# Side-chain changes in a minibinder against RlpA

The target was the endolytic peptidoglycan transglycosylase RlpA from Pseudomonadota.

Target sequence: MKKVLLATTMTLLGTLVTLSPASANTASWYGPKFHGKLTASGETFNQNALTAAHKKLKMGTKVRVTNVANGNSVDVCINDRGPYHGNRVIDLSKAAAEKIGMLDEGMAKVTLKILHIPKTYRYGKNVCS

Starting minibinder sequence: MTEDLTPEQRRGLEVLKRLLREAYERGDYQAMIALLKGFAKAVAGSPEISDMFMRYAATAEELPPEKRREYLNRVYRFIQSLQ

Predicted starting complex, target first:
Amino acid sequence: MKKVLLATTMTLLGTLVTLSPASANTASWYGPKFHGKLTASGETFNQNALTAAHKKLKMGTKVRVTNVANGNSVDVCINDRGPYHGNRVIDLSKAAAEKIGMLDEGMAKVTLKILHIPKTYRYGKNVCS
Amino acid sequence: MTEDLTPEQRRGLEVLKRLLREAYERGDYQAMIALLKGFAKAVAGSPEISDMFMRYAATAEELPPEKRREYLNRVYRFIQSLQ
Repeated sequence: MKKVLLATTMTLLGTLVTLSPASANTASWYGPKFHGKLTASGETFNQNALTAAHKKLKMGTKVRVTNVANGNSVDVCINDRGPYHGNRVIDLSKAAAEKIGMLDEGMAKVTLKILHIPKTYRYGKNVCS
Repeated sequence: MTEDLTPEQRRGLEVLKRLLREAYERGDYQAMIALLKGFAKAVAGSPEISDMFMRYAATAEELPPEKRREYLNRVYRFIQSLQ
């Protein structure tokens, strides 16, 4: 019942702090030095693919990531674990971060919507491809 | 590669590579996981690099045993190729 309420601009911090049930989560994106590195799923990280890291979602899960600041969305496939540092919930590939307009900022407040969860665990070279 | 490591952290990576080789050669997967976690903690000041090693350890723990060996073999070869 509170999701739309929290999407309104903050005019008075006191009222928004007490509610926070639909709080935005923080996304970041992989730097270019990670291209070609082994992901936790066993896939090679490709910064040009629409993929992401998440701590717990099954490998191969499809997720819609929406940047709260501009309303832009991208659909990503989970092929990695993490992030484990900072208060972040998802690391995006460069291509995914570009599509939601967060490259220059490096971080964004996002919402996540699970689109599809694979029935079996996936690992190896073909997790998201 | 991971050129962001300090000289001390780079020396630590060489120690990790040697200890991983010893564990790999005796098939000690639990030792390999512990070494990955230990290095991740040792490089916590470089969060991106620390996260990379934590990812490998966490995934090895969640895989079924028959796939864990194949996975750790790939991680081992990747780590030996660093710098």

All structures and effects on binding described here were computed, not measured in a laboratory.

## Helix 4 and the target strand around L38

The first candidate carried F78Q, in the binder's helix 4. The starting design could not be placed reliably on the target, so the contacts of F78 were unknown. The change raised predicted affinity and was kept. Q78 lay against target K37 and hydrogen-bonded to the backbone of target L38. A phenyl ring cannot form that bond, which probably helped settle the binder in one position.

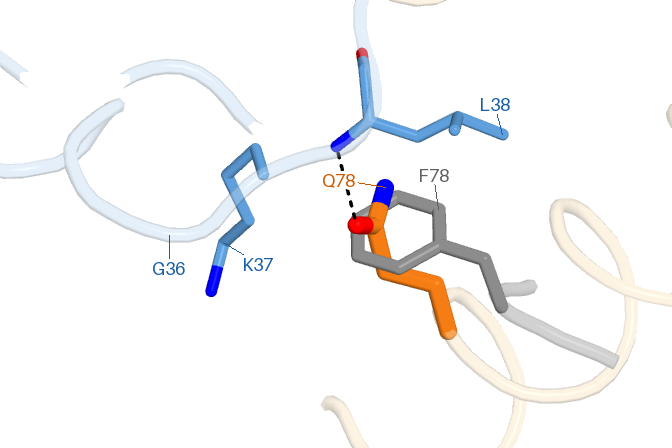
F78Q beside target G36, K37 and L38, with the old side chain in gray, the new one in orange and target residues in blue. Only one of the repeated predictions is pictured each time, with dashes for its possible hydrogen bonds; the discussion ignores those that don't recur across predictions.

Next, Q78M replaced that glutamine, with its contacts to target K37 and L38, by a nonpolar side chain of similar length. Against the best design so far, this variant was predicted to bind more weakly. It had no dependable placement, suggesting that the amide mattered more than length alone.

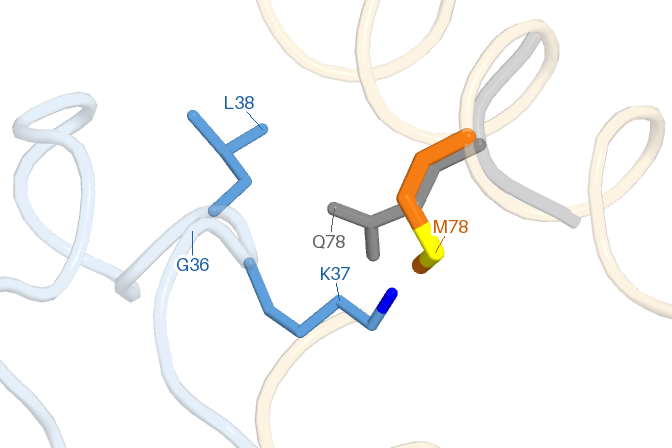
Q78M beside target G36, K37 and L38.

Another candidate paired Q78W, at the same spot beside target K37 and L38, with A58I in helix 3, where alanine had only grazed target Y84. The model suggested that the pair left affinity far lower than before, so Q78 and A58 stayed. No clear binding arrangement emerged. Losing the amide or adding bulk at either site could have been responsible.

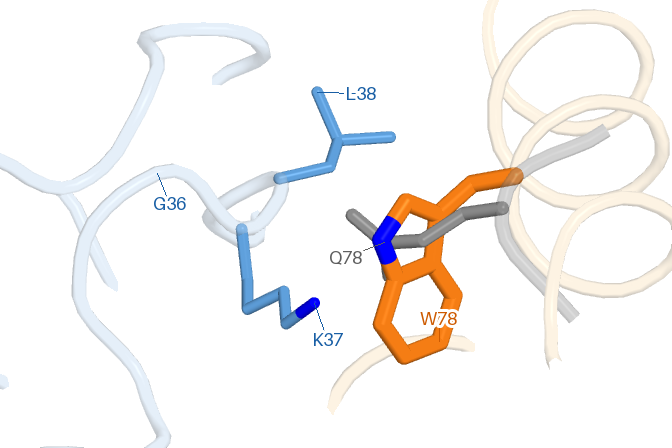
Q78W beside target G36, K37 and L38.

## The target loops around H85 and Y123

D51T altered a well-connected residue in helix 3. Binder D51 rested against target Y84 and H85, hydrogen-bonded to both backbones and to the H85 side chain, and formed a salt bridge with target R88. Introduced into this binder, D51T was a large setback for predicted binding. The variant could not be positioned with confidence. Threonine has no charge, and its single hydroxyl probably could not sustain a network built around a carboxylate.

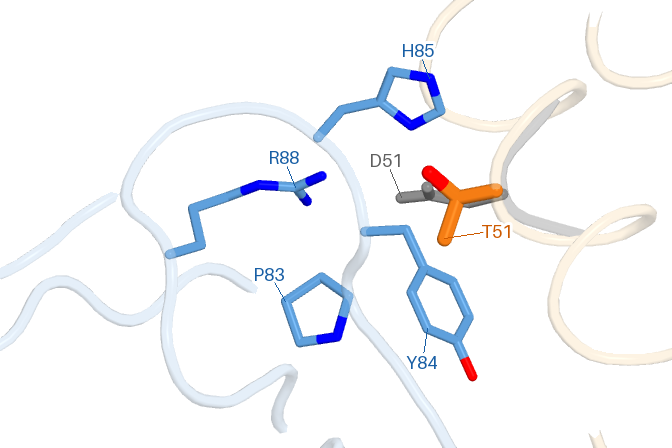
D51T, with the variant laid onto the earlier design's pose, near target P83, Y84, H85 and R88.

Y71L shortened a helix 4 residue that touched target L38, A40 and Y123. All told, the variant was predicted to bind about as before, and it was not adopted. L71 kept only target Y123 as a partner, adding a hydrogen bond to it through the binder's backbone. Binder Y56 gained a hydrogen bond to the backbone of target L38, while binder D51 came near the like-charged target D91. These gains and losses may have cancelled out.

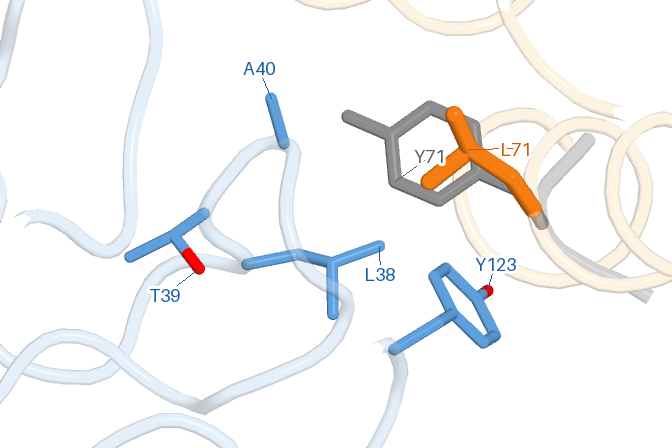
Y71L among target L38, T39, A40 and Y123.

L63F enlarged a binder loop residue that sat against target Y121 and Y123. This change lowered predicted affinity. F63 touched only Y123, binder Y71 lost contact with target A40, and binder D51 again approached target D91. The rigid ring may have fitted less well beside the tyrosines and shifted nearby contacts.

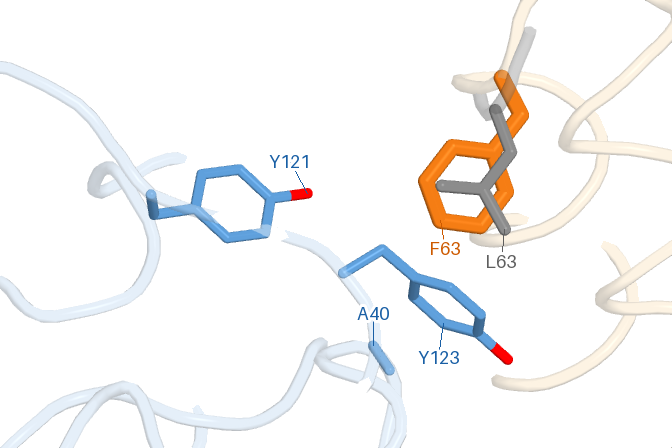
L63F near target A40, Y121 and Y123.

## Around target R81 and the edges of the interface

R55E and E62D came together in helix 3. Binder R55 formed a salt bridge with target D80 and leaned on target R81 and Y84, while binder E62 formed a salt bridge with R81. Compared with the best design so far, the variant was expected to bind far more weakly. Its position on the target was uncertain. E55 may have been repelled by D80, and the shorter D62 may have fallen short of R81, but neither change was tested alone.

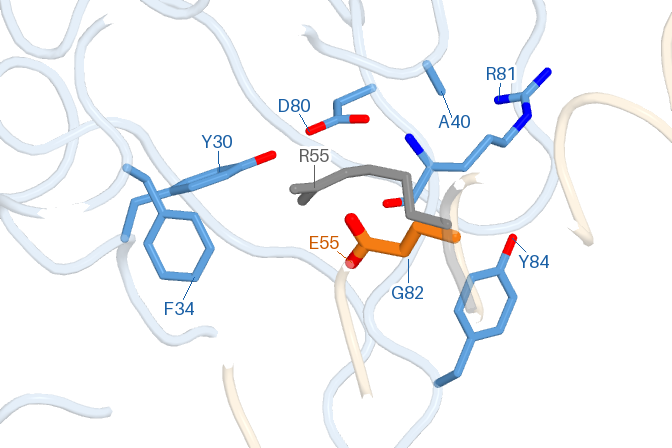
R55E with nearby target residues, including D80, R81 and Y84.

The next candidate combined L63V and R74A. Binder L63 touched target Y121 and Y123, while R74, in helix 4, lay against target L38 and hydrogen-bonded to the backbone of target G42. The model left affinity about where it was, and neither change was kept. V63 still met Y123, A74 only brushed L38, and binder K67 lost contact with Y123. The lost interactions apparently contributed little overall.

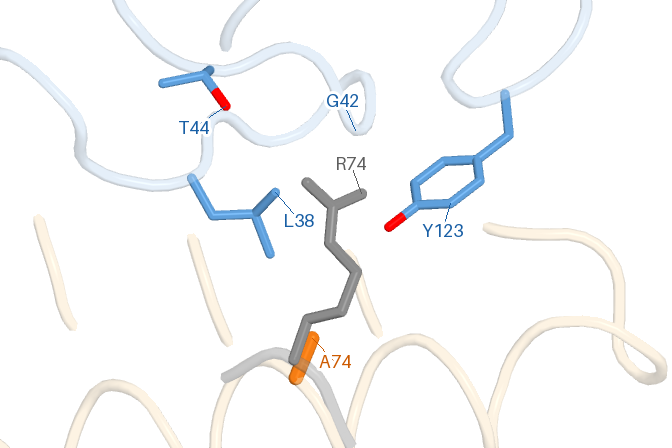
R74A near target L38, G42, T44 and Y123.

A44M lengthened a binder loop residue that scarcely reached target H85. In this binder, it was a neutral change for predicted binding and was set aside. M44 made equally slight contact with H85, and binder D51 drew close to target D91. The extra length seemed to find no useful surface to cover.

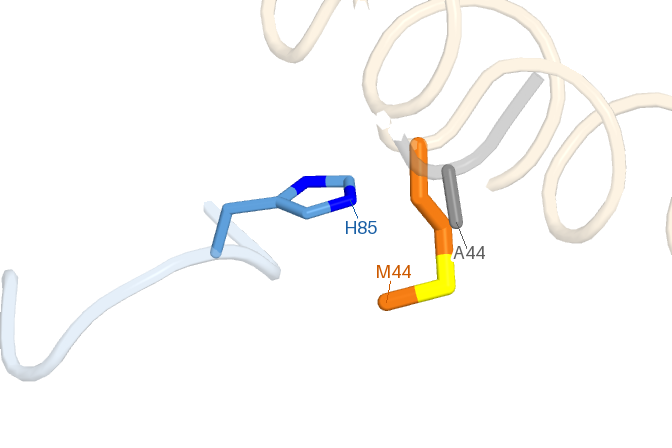
A44M beside target H85.

R55M removed the charge from the binder arginine that paired with target D80 and touched target R81 and Y84. Overall, the variant was predicted to bind far more strongly, and R55M joined F78Q in the best design so far. M55 nestled against target T39, A40 and R81, with no salt bridge. A flexible, nonpolar chain probably suited this patch better, and it also avoided placing a positive charge beside R81. A salt bridge can be worth giving up, because burying charged groups carries a cost.

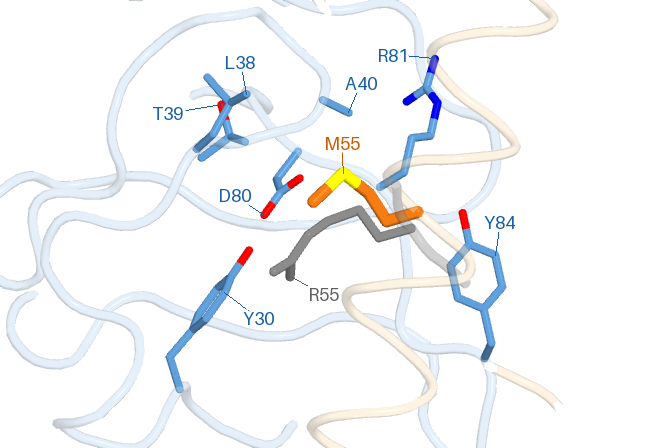
R55M with nearby target residues, including T39, A40, D80, R81 and Y84.

P64G changed a binder loop residue that had no consistent contact with the target. It kept predicted affinity essentially unchanged, and proline stayed. G64 had no steady target partner either, so any added loop flexibility seemed to matter little.

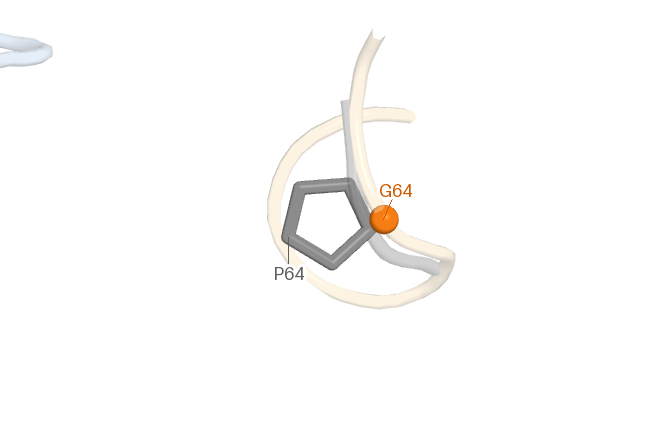
P64G, with no target residue close enough to be drawn.

## The target's K33 to A40 stretch and Y123

Q78F restored the original phenylalanine where glutamine touched target K37 and bonded to the backbone of target L38. Set against the best design so far, the variant was predicted to bind more weakly. F78 still met K37 but lacked the hydrogen bond. Binder I49 and M52 gained contacts with target F34 and K37, respectively, and binder Y56 bonded to the L38 backbone. Meanwhile, binder M1 lost target K37 and binder L63 lost target Y123. The amide appeared to remain useful even with M55 present.

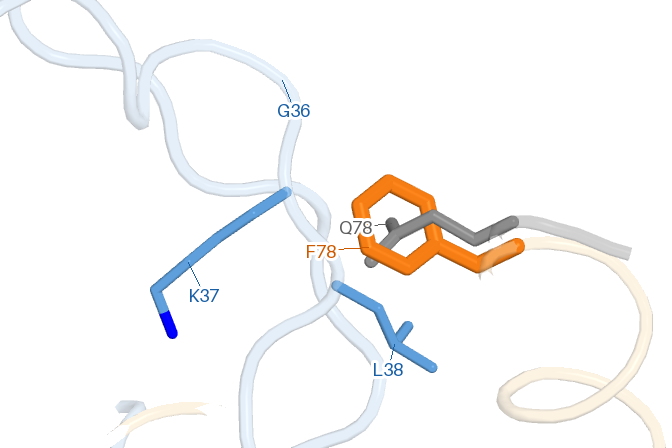
Q78F beside target G36, K37 and L38.

K67F put a ring in helix 4 where lysine rested on target Y123. The model suggested that affinity stayed roughly where it was, and K67 was retained. F67 also rested on Y123, apparently offering no more than the hydrocarbon portion of lysine had.

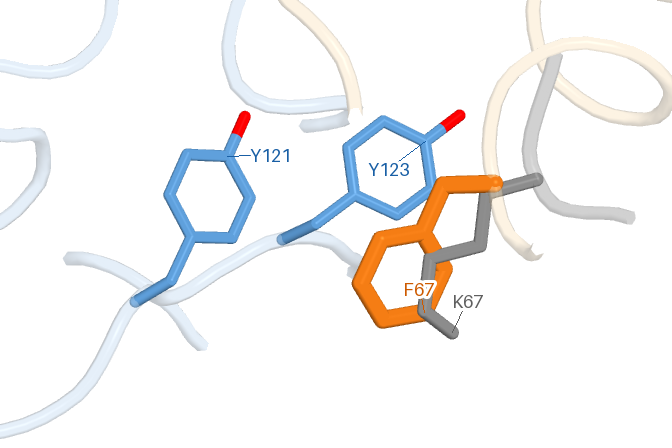
K67F near target Y121 and Y123.

M55Y replaced the binder methionine lying against target T39, A40 and R81. Introduced here, it was a major setback for computed binding. The model found no reliable placement for the variant. A broad, rigid tyrosine probably could not fit a space to which methionine could adapt.

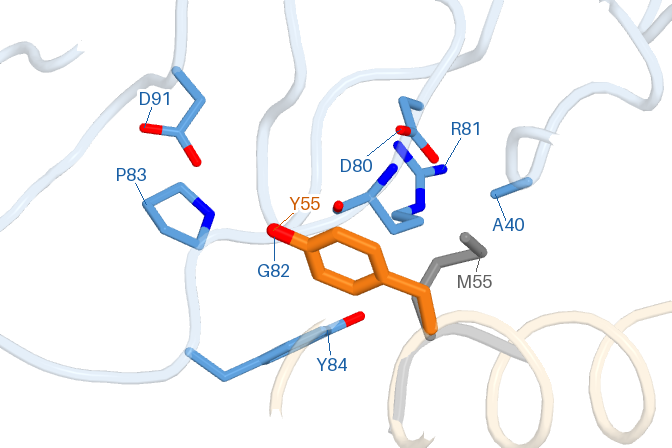
M55Y, with the variant laid onto the earlier design's pose, near target residues including A40, D80, R81 and Y84.

M1F and Y71F were tried together. Binder M1 touched target F34 and K37. Binder Y71 now touched target L38, T39, A40 and Y123 and hydrogen-bonded to the T39 backbone. All told, the variant was predicted to bind more strongly, and both changes were carried forward. F1 covered target K33 as well as F34 and K37, while F71 kept only L38 and Y123. Binder D4 and I49 also gained contact with K33, and binder M52 with K37. Broader packing around K33 may have helped, as may shedding a hydroxyl that is costly to bury, but neither change could be credited alone.

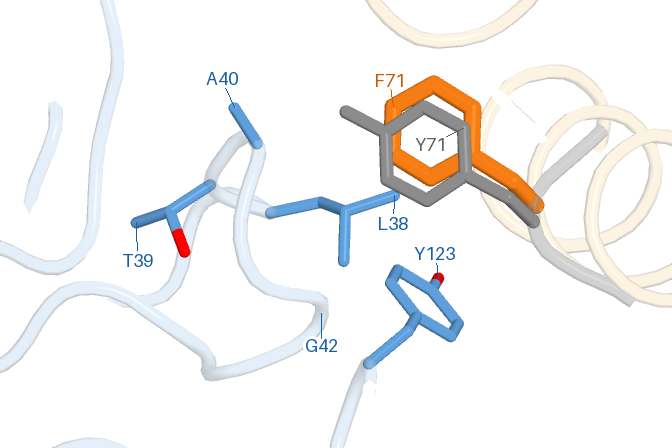
Y71F among target L38, T39, A40, G42 and Y123.

Another candidate joined T59Y, where the helix 3 threonine touched target A40, with L82E, where the binder's loop leucine skimmed target K37. The pair sharply lowered predicted affinity. No trustworthy pose remained to explain why. Tyrosine may have crowded the surface at A40, although the new charge at position 82 could also have contributed.

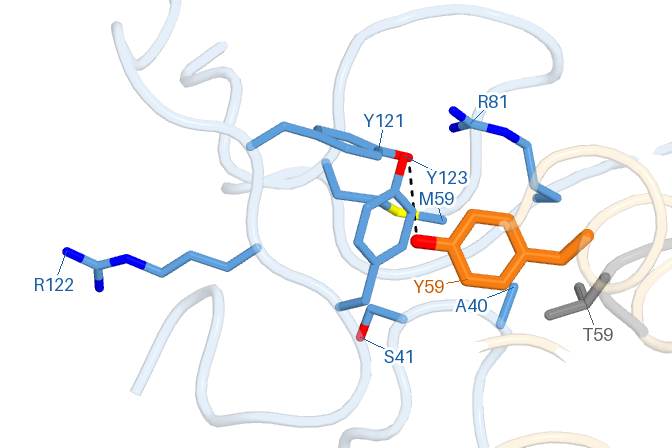
T59Y with nearby target residues, including A40, S41, R81 and Y123.

F71V trimmed the binder ring that spanned target L38 and Y123. Relative to the best design so far, the variant was predicted to bind far more weakly. V71 touched only Y123. Binder D51 lost contact with target P83 and binder K67 with target Y123, although binder E62 gained a salt bridge with target R81. Leucine had also given up L38 in an earlier design, at no predicted cost, so that loss alone was an unlikely explanation. Valine is shorter and less suited to a helix, and it may have disturbed how helix 4 sat.

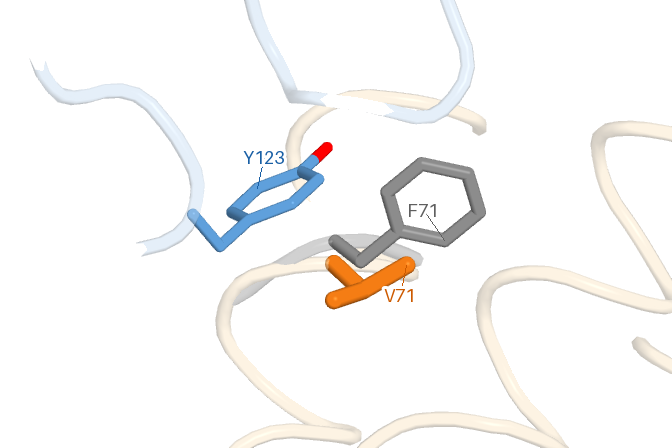
F71V beside target Y123, with the old binder laid onto the new pose.

## The whole interface

The best design overall carried M1F, R55M, Y71F and F78Q. It had a confidently modelled interface and was predicted to bind far better than the starting design.

Final sequence: FTEDLTPEQRRGLEVLKRLLREAYERGDYQAMIALLKGFAKAVAGSPEISDMFMMYAATAEELPPEKRREFLNRVYRQIQSLQ

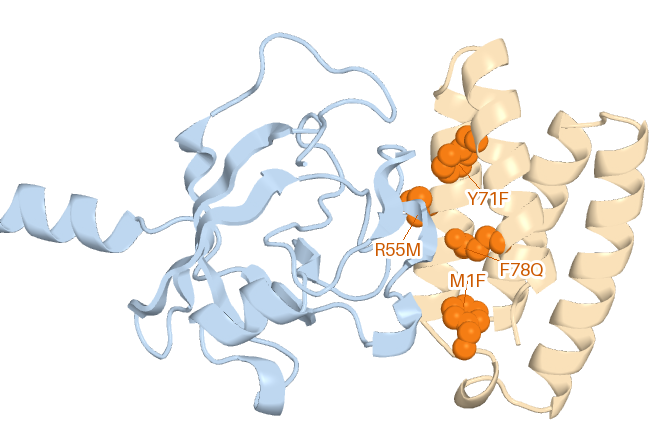
The final complex, with the target in pale blue, the binder in pale orange and side chains that differ from the start as orange spheres.

The predictions favored a binder that combined polar bonds to the target's backbone with nonpolar side chains of fitting size. In helix 3, that meant aspartate at 51 for target Y84, H85 and R88, and flexible, uncharged methionine at 55 for target T39, A40 and R81. In helix 4, it meant glutamine at 78 for the backbone of target L38, and an aromatic residue or leucine at 71 against target Y123. Phenylalanine at binder position 1, covering target K33, F34 and K37, was favored in combination with F71.

Binder positions 44, 64 and 67 tolerated the changes tried without predicted gain, as did 63 and 74 when shortened together. The predictions argued against threonine at 51, arginine or tyrosine at 55, phenylalanine at 63, valine at 71 and nonpolar replacements for the amide at 78.